# Fitting an antibody to the loops of an SH3 domain-binding glutamic acid-rich-like protein

How do you grip a surface where greasy side chains, charges and bare backbone all lie close together? Hydrophobic groups favor burial, but a polar group that gives up its water needs a new partner. That is our problem on this patch of loops and helices in SH3 domain-binding glutamic acid-rich-like protein.

Here is the target: MMLVYFHLRSREHFSLIKKKQQDVVRFLEANKIEFEEVDITMSEEQRQWMYKNIPPEKKPAQGNPLPPQIFNGDRYCGDYDSFFEAKESNTVYSFLGLKPRLASKVGKS

We start from this antibody Fv: VH: QVQLVQSGAEVKKPGASVKVSCKAFGYIFSEYPMHWVRQAPGQGLEWVGWISDDGFYVRYAQKFQGRVTMTRDTSISTAYMELSRLRSDDTAVYYCARGNSDLGDGFDSWGQGTMVTVSS VL: DIQMTQSPSSVSASVGDRVTIACQASQYISDYLNWYQQRPGKAPQLLIYAASNLASGVPSRFSGSGSGTDFTLTINSLQPEDFATYYCQQPDVNSFTFGGGTKLEIK

Here is the predicted structure of the unmutated complex.
């Protein structure tokens, strides 16, 4: 399983975008979810792939989509707001297209 | 010594366009976003939009979408805001302001303002 | 969009007074709130960022507090140069919404 994660240049010009990117990474790391960061400021190919693969109804009316943008392979999962809602409703694994980590039975084997 | 110097006052008729410039001094222009804020006479501050440090990202307030364009030219350290299809309620002072992520995305330097008057 | 409501819309006070200005966000914004001062005929100036941090050169008689949705700007021992309009602002990248302003007038 591979998740694609995009962010602004290394010098952040918006503290909230930096915080949102960090929040996603910290959650994935804390839950031991495998992921890959893709810096779209360093690859025009990856920037164009991201834009092409966001469903048209999910694209902003103006400008390019802001980071972070989350994929599982070529499946678009969502942006930060969608991720945050999934965290608040305990549906992040479904949002990411993953089996729940705590789905296994607890107790004696 | 961060300084933002804006173009001069403009008088326009309804239906026209205006393009305001904002020239930056005293910092690395390409490392900071630029915001535009307007203030109608006797009224409060209204955010118009921003353009990112490299110009790749723009965001406009909903009420201005379709009528405003923000650009920047790094070679002359200048940002621009163009507002089209002007109407009388666009009469305001228009400010450029530098955003600073180290200061809570606060606008830590402002231009002197450009008065745009739209009258029939 | 996040709506910012300031109160009061105006306040009259004397030099030496303590003045408190309130700002409410329509949803949770943590401590992501900035305050600006605008003197008559001048551009605004950043006063406080991230709810409670003074911008460079701002006198210590200014203070900010709050988190979540309710925020306060306090001016202790009001000075003649403090007569201005004060704005709160939430800095969300999709809308940098300002409050309606609070005009501070001399009695």
């Amino acid at each position: 399983m591979m998740l694609v994660y995009f962010h602004l240049r290394s010098r952040e010009h918006f503290s909230l975008i930096k915080k949102k990117q960090q929040d996603v990474v910290r959650f994935l790391e804390a839950n031991k979810i495998e992921f890959e960061e893709v810096d779209i400021t360093m690859s025009e190919e990856q920037r164009q792939w991201m834009y092409k693969n966001i469903p048209p109804e999910k694209k902003p009316a103006q400008g390019n989509p802001l980071p972070p943008q989350i994929f599982n392979g070529d499946r678009y999962c969502g942006d930060y707001d969608s991720f945050f809602e999934a965290k608040e409703s305990n549906t992040v694994y479904s949002f990411l297209g993953l089996k729940p980590r705590l789905a296994s039975k607890v107790g004696k084997s | 010594q961060v300084q933002l110097v804006q173009s001069g006052a403009e008088v326009k008729k309804p239906g026209a366009s205006v393009k305001v410039s904002c020239k930056a001094f005293g910092y690395i222009f390409s490392e900071y976003p630029m915001h535009w804020v307007r203030q109608a006479p006797g009224q409060g501050l209204e955010w118009v939009g921003w353009i990112s440090d490299d110009g790749f990202y723009v965001r406009y307030a909903q009420k201005f979408q379709g009528r405003v364009t923000m650009t920047r030219d790094t070679s002359i350290s200048t940002a621009y805001m163009e507002l089209s299809r002007l109407r009388s309620d666009d009469t305001a002072v228009y400010y450029c302001a530098r955003g600073n992520s180290d200061l809570g995305d606060g606008f830590d330097s402002w231009g002197q303002g450009t008065m745009v008057t739209v009258s029939s | 969009d996040i709506q910012m409501t300031q109160s009061p819309s105006s306040v009259s006070a004397s030099v030496g007074d303590r003045v408190t200005i309130a700002c409410q966000a329509s949803q949770y914004i943590s401590d992501y709130l900035n305050w600006y001062q605008q003197r008559p005929g001048k551009a605004p100036q950043l006063l406080i960022y991230a709810a409670s941090n003074l911008a460079s050169g701002v006198p210590s008689r200014f203070s900010g507090s709050g988190s979540g949705t309710d925020f306060t700007l306090t001016i202790n021992s009001l000075q003649p140069e403090d007569f201005a309009t004060y704005y709160c602002q939430q800095p969300d990248v999709n809308s940098f919404t300002f409050g309606g302003g609070t005009k501070l007038e001399i009695k």

Numbering runs sequentially along each chain, without an antibody scheme. Every structure here is computed, and every binding outcome is inferred from those structures, with nothing measured. Each variant is built on, and compared with, the best design so far, which I call the reference. Initially that is the starting design, which has no reliable predicted placement on the target.

## Heavy-chain R59H and D105Y

When introduced into this binder, heavy-chain R59H and D105Y are predicted to impair binding. They replace charged side chains in CDR-H2 and CDR-H3, but neither design docks convincingly, so contacts cannot tell us why.

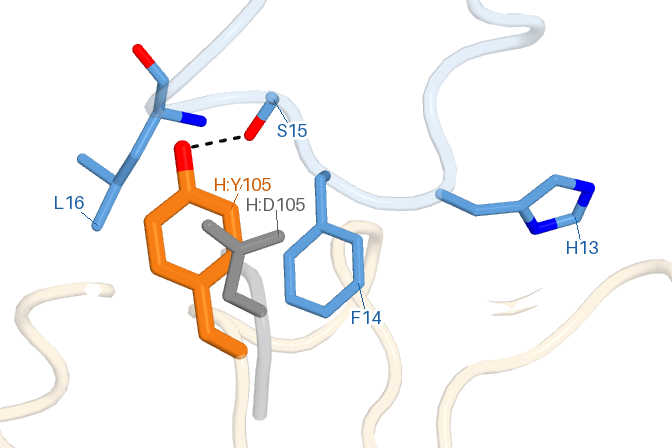
Heavy-chain D105Y near target H13, F14, S15 and L16, with the old side chain gray, the new one orange and target residues blue. These views use one predicted model apiece and draw its polar contacts as dashes; the text counts only contacts that most of the models share.

## Heavy-chain S52R and D53Y

Heavy-chain S52R and D53Y are expected to leave the antibody binding less tightly. CDR-H2 becomes bulkier and more positive, though with the placement still uncertain, we cannot blame a particular contact.

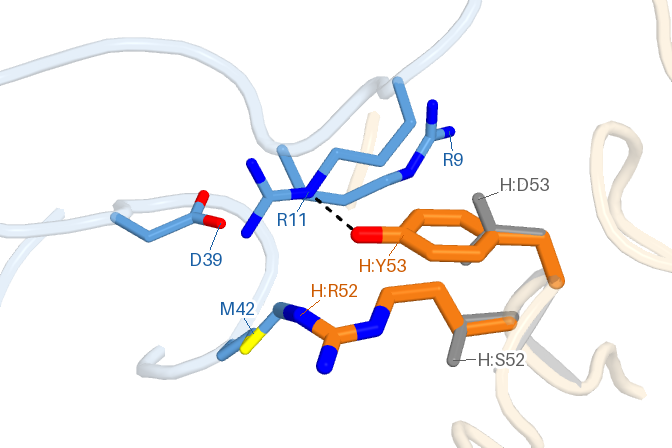
Heavy-chain S52R and D53Y near target R9, R11, D39 and M42, with the old binder laid onto the new pose.

## Heavy-chain S52R and R59K

The variant with heavy-chain S52R and R59K is a worse predicted binder than the reference. Again S52R has a companion, and again there is no trustworthy pose to interpret. We keep the starting design.

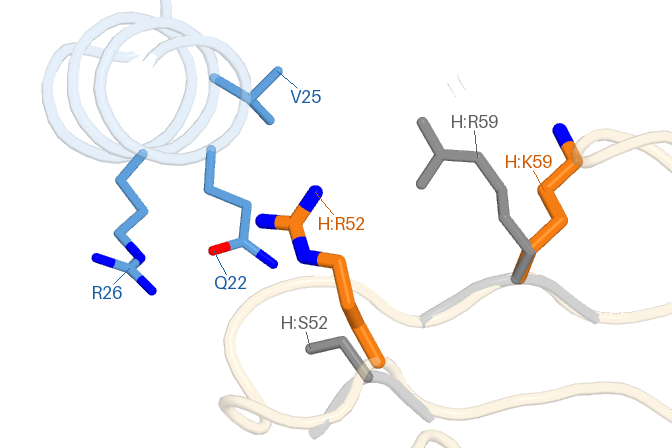
Heavy-chain S52R and R59K near target Q22, V25 and R26, with the old binder superimposed on the new pose.

## Heavy-chain Y57N

For heavy-chain Y57N, the computed outcome against the reference is a large gain. Now we have an interface to read. The new asparagine in CDR-H2 rests against target N64 and hydrogen-bonds to its backbone. A compact amide plausibly suits that exposed backbone better than a bulky ring does. We carry Y57N forward in the new reference.

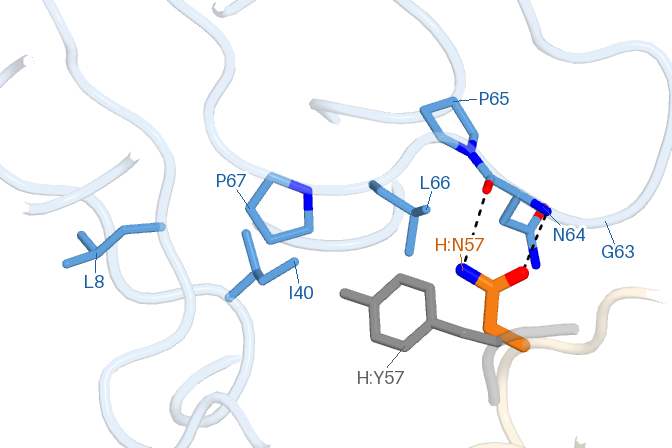
Heavy-chain Y57N beside target G63, N64, P65 and L66.

## Light-chain V93F

Introducing light-chain V93F severely impairs predicted binding. The valine in CDR-L3 nestles against target F14, I17 and L66, whereas phenylalanine leaves the docking uncertain. Both are hydrophobic, so I suspect the ring is simply too large for the space.

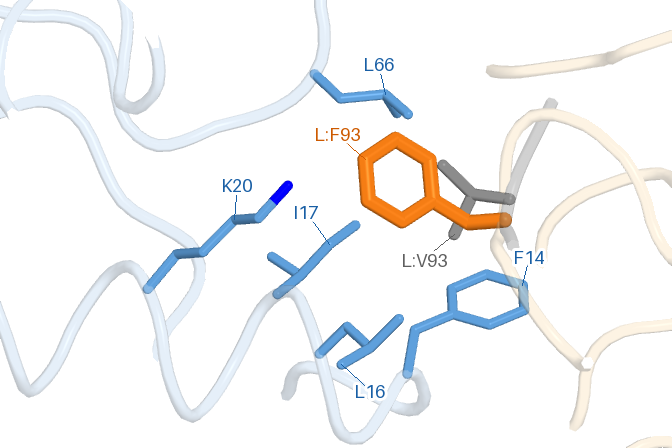
Light-chain V93F among target F14, L16, I17 and L66.

## Heavy-chain F56Y and R59G

Heavy-chain F56Y and R59G leave the antibody binding far less tightly in the prediction. In the reference, heavy-chain F56 lies against target R47 and hydrogen-bonds through its backbone to target N64. Heavy-chain R59 contacts target P60, Q62 and L66, and bonds to the backbone of Q62 and N64. The variant has no dependable pose. Glycine cannot supply arginine's reach or donors, but the added hydroxyl may also contribute.

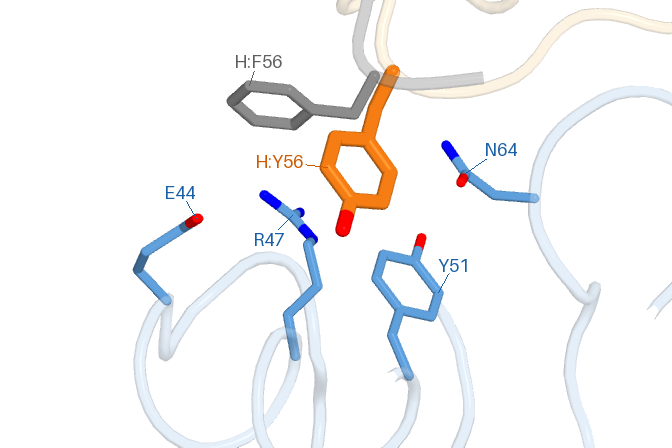
Heavy-chain F56Y near target E44, R47, Y51 and N64.

## Heavy-chain D53W and S101Y

The heavy-chain D53W and S101Y variant is modelled as a much worse binder than the reference. The aspartate forms a salt bridge with target R9, and touches and hydrogen-bonds to target H13. The serine, in CDR-H3, fits against target H13, F14 and S15 and bonds to K18. With large aromatics in both places, the pose becomes unreliable, perhaps through crowding, lost polar partners or both.

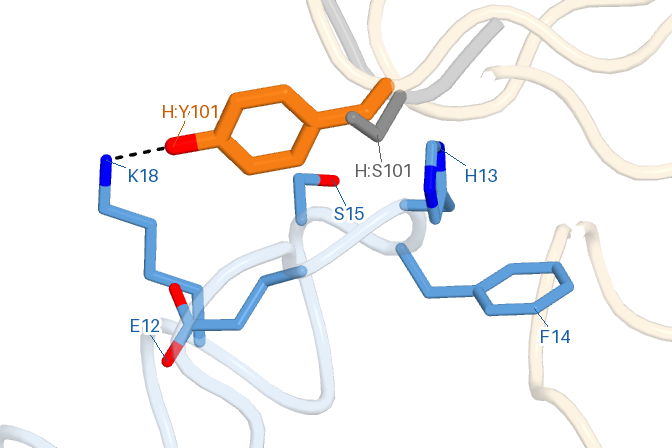
Heavy-chain S101Y near target H13, F14, S15 and K18.

## Heavy-chain P33V and V58T

The predicted outcome for heavy-chain P33V and V58T is about a wash. Valine in CDR-H1 meets target F14 as proline does, and threonine only grazes target Q62 and G63, like the valine it replaces. Similar sizes seem to preserve similar contacts. Neither swap is kept.

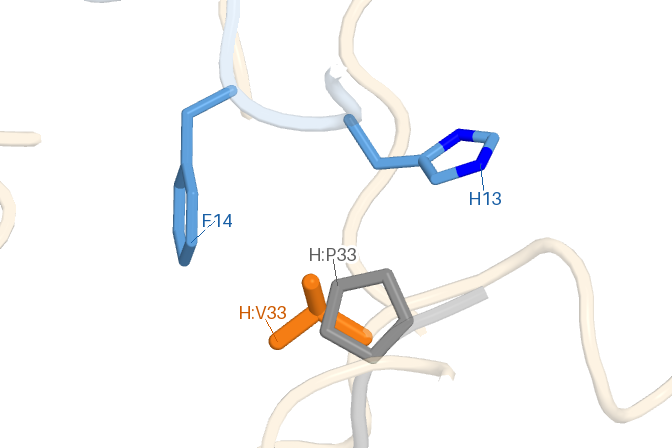
Heavy-chain P33V beside target H13 and F14.

## Heavy-chain S101T

Placed in this binder, heavy-chain S101T sharply impairs computed binding. Threonine retains the hydroxyl that serine offers target K18, yet the antibody no longer settles into a credible pose. The difference is just a methyl group, which suggests very little room against target H13, F14 and S15.

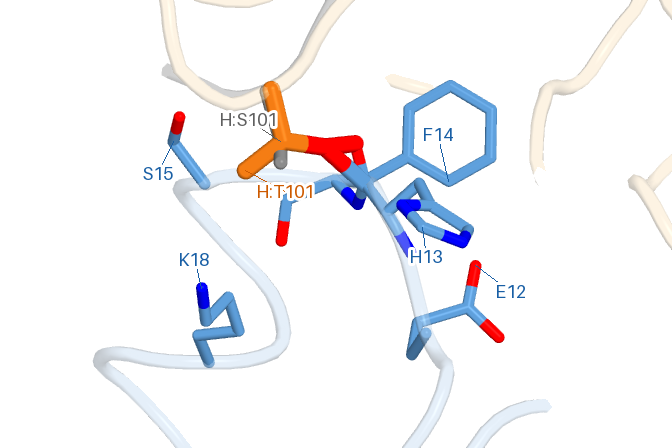
Heavy-chain S101T beside target H13, F14, S15 and K18.

## Heavy-chain N57Y and light-chain S30G

Heavy-chain N57Y with light-chain S30G is expected to leave the antibody binding much more weakly. Restoring tyrosine gives up the asparagine's bond to the target N64 backbone, and the placement is uncertain again. Light-chain S30, in CDR-L1, has no consistent target contact, so the reversal is the likelier cause, although S30G is not tested alone.

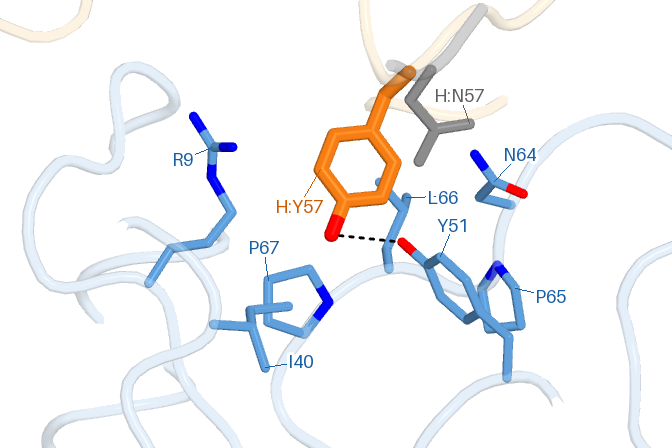
Heavy-chain N57Y near target R9, N64, P65 and L66.

## Heavy-chain N57S and V58L

The heavy-chain N57S and V58L variant is predicted to be a worse binder than the reference. Serine merely brushes target Y51, N64, P65 and L66, without asparagine's backbone bond. Leucine sits more firmly against target G63 than valine does, and packing against target Q62 passes from heavy-chain R59 to heavy-chain Y60. These new contacts apparently do not repay what is lost.

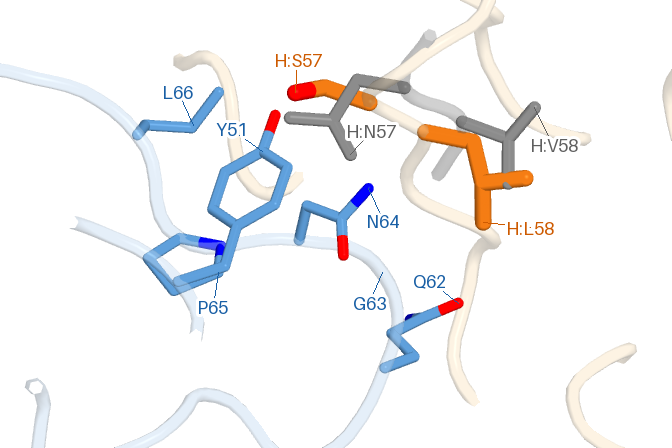
Heavy-chain N57S and V58L along target Q62, G63, N64, P65 and L66.

## Heavy-chain P33M and R59Y

Against the reference, the modelled outcome for heavy-chain P33M and R59Y is a large loss. Methionine keeps proline's contact with target F14. Tyrosine still touches target Q62, but lacks arginine's contacts with P60 and L66 and its bonds to the target backbone. That points toward the missing arginine, though we cannot exclude a cost from methionine.

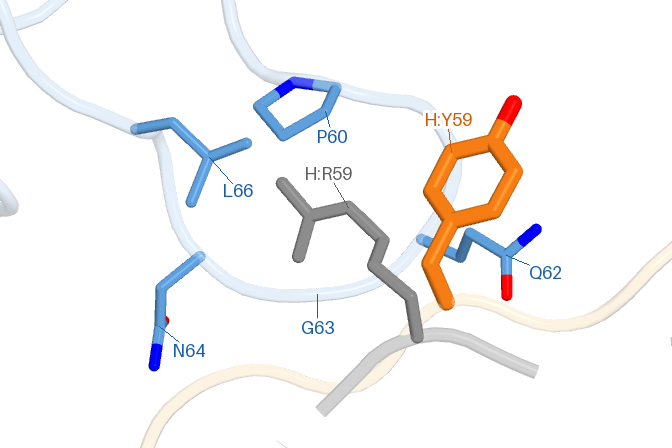
Heavy-chain R59Y near target P60, Q62, N64 and L66.

## Heavy-chain W50V

When introduced alone, heavy-chain W50V is predicted to impair binding greatly. The tryptophan in CDR-H2 presses against target F14, and with valine no clear pose emerges. The smaller side chain probably cannot replace that broad aromatic surface.

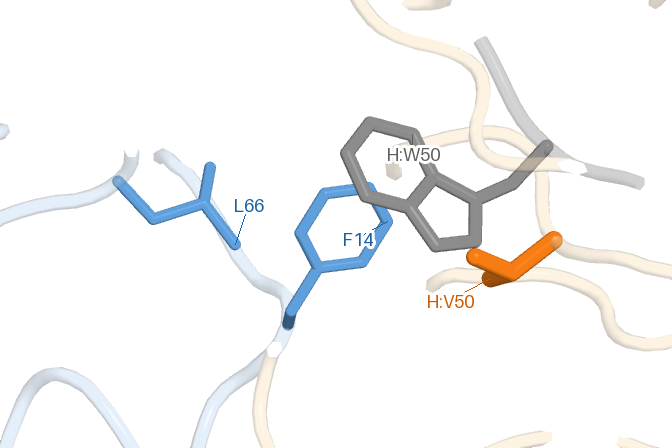
Heavy-chain W50V near target F14 and L66.

## Heavy-chain N57S

Heavy-chain N57S by itself leaves the antibody with far weaker predicted binding. The docking is unreliable, perhaps because serine is too short to reproduce asparagine's bond to target N64. Notice that the loss is milder alongside heavy-chain V58L, so that leucine may partly compensate.

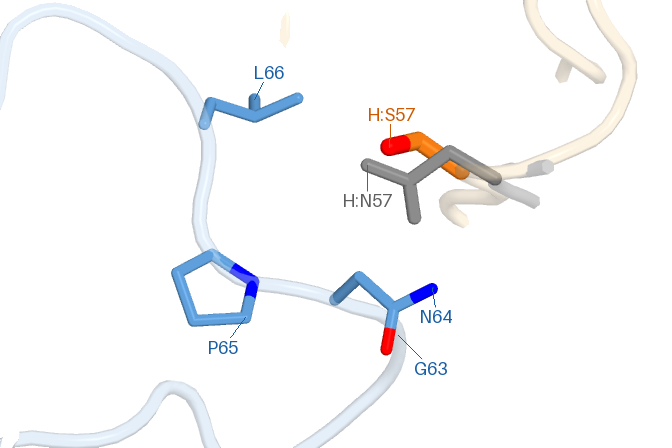
Heavy-chain N57S beside target G63, N64, P65 and L66.

## Heavy-chain S52D and N57Y

The heavy-chain S52D and N57Y variant is a better predicted binder than the reference. Where serine has no lasting contact, aspartate forms a salt bridge with target R9 and a hydrogen bond to H13. Tyrosine trades the bond to target N64 for packing against R9 and L66. Meanwhile, heavy-chain F56 gains packing against target N64, and heavy-chain D54 loses its salt bridge to target R9.

So tyrosine can work here, given suitable neighbors. This variant differs from the starting design only by S52D, which suggests that the aspartate anchors the loop in another way. It becomes our reference.

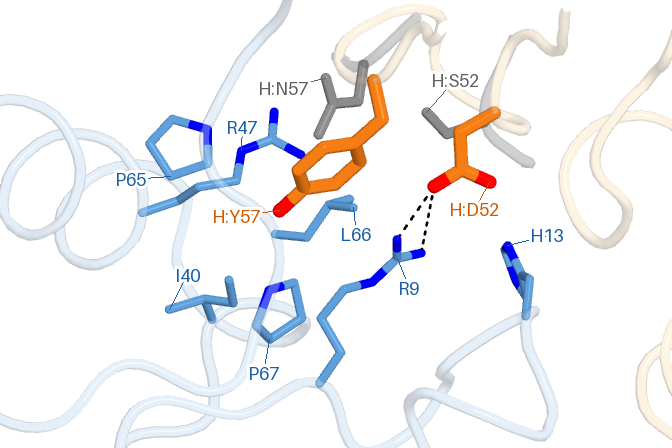
Heavy-chain S52D and N57Y near target R9, H13, R47 and L66.

## Heavy-chain G55S and Y57N

The computed outcome for heavy-chain G55S and Y57N, against this new reference, is a gain. Asparagine gives up tyrosine's packing and recovers the contact and backbone bond with target N64. Serine lightly touches target R47, Y51 and N64, where glycine makes no regular contact. Heavy-chain R59 gains packing with target P60 and heavy-chain Y60 with target Q62, while heavy-chain F56 loses its packing with target N64. The restored bond is a plausible explanation, but the swaps come together, and we keep both.

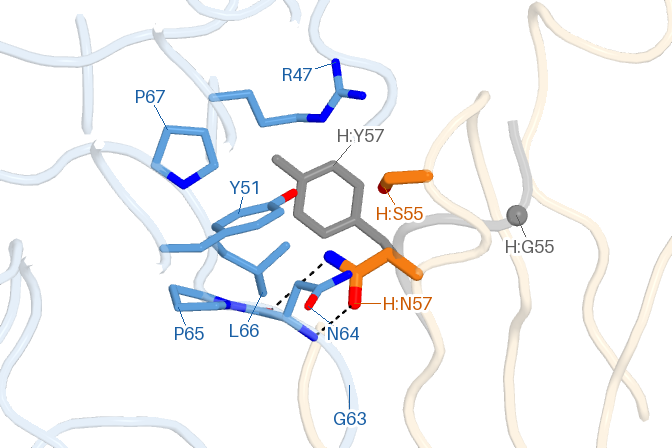
Heavy-chain G55S and Y57N near target R47, Y51, N64 and L66.

## What this target asks of a binder

The best design overall carries heavy-chain S52D, G55S and Y57N. It has a confidently modelled interface and is predicted to bind far better than the start.

Here is its sequence: VH: QVQLVQSGAEVKKPGASVKVSCKAFGYIFSEYPMHWVRQAPGQGLEWVGWIDDDSFNVRYAQKFQGRVTMTRDTSISTAYMELSRLRSDDTAVYYCARGNSDLGDGFDSWGQGTMVTVSS VL: DIQMTQSPSSVSASVGDRVTIACQASQYISDYLNWYQQRPGKAPQLLIYAASNLASGVPSRFSGSGSGTDFTLTINSLQPEDFATYYCQQPDVNSFTFGGGTKLEIK

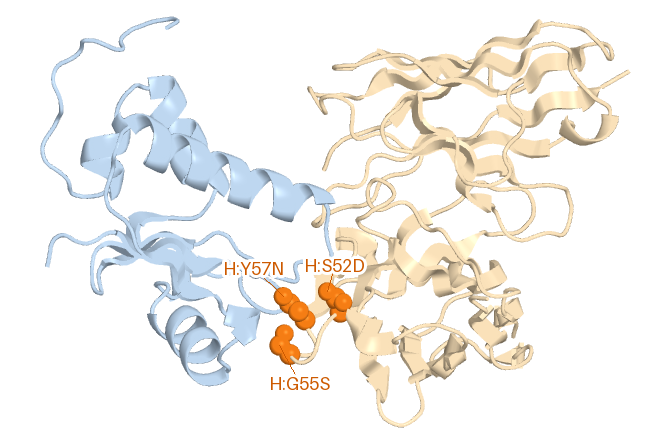
The whole final complex, with the target pale blue, the binder pale orange and side chains that differ from the start as orange spheres.

The predictions favor a fitted hydrophobic surround for target F14, built from heavy-chain P33 and W50 and light-chain V93 and F96. Size appears to matter in both directions: keep the large ring at heavy-chain 50, and avoid one at light-chain 93. Heavy-chain 33 seems to tolerate valine.

Around that core, they favor compact polar groups. Heavy-chain D52 bonds to target H13, although its salt bridge with R9 is not evident in the final interface. Heavy-chain D105 bonds to target S15, and heavy-chain S101 to target K18, in a spot where even threonine fares badly.

Finally, they favor hydrogen bonds to the target backbone at Q62 and N64, supplied by arginine at heavy-chain 59 and asparagine at heavy-chain 57, with heavy-chain framework residues Y60 and Q65 also holding target Q62. Every variant replacing that arginine loses ground, though always alongside another swap. At heavy-chain 57, avoid serine, and judge tyrosine by its neighbors, since the predictions favor it only with aspartate at heavy-chain 52.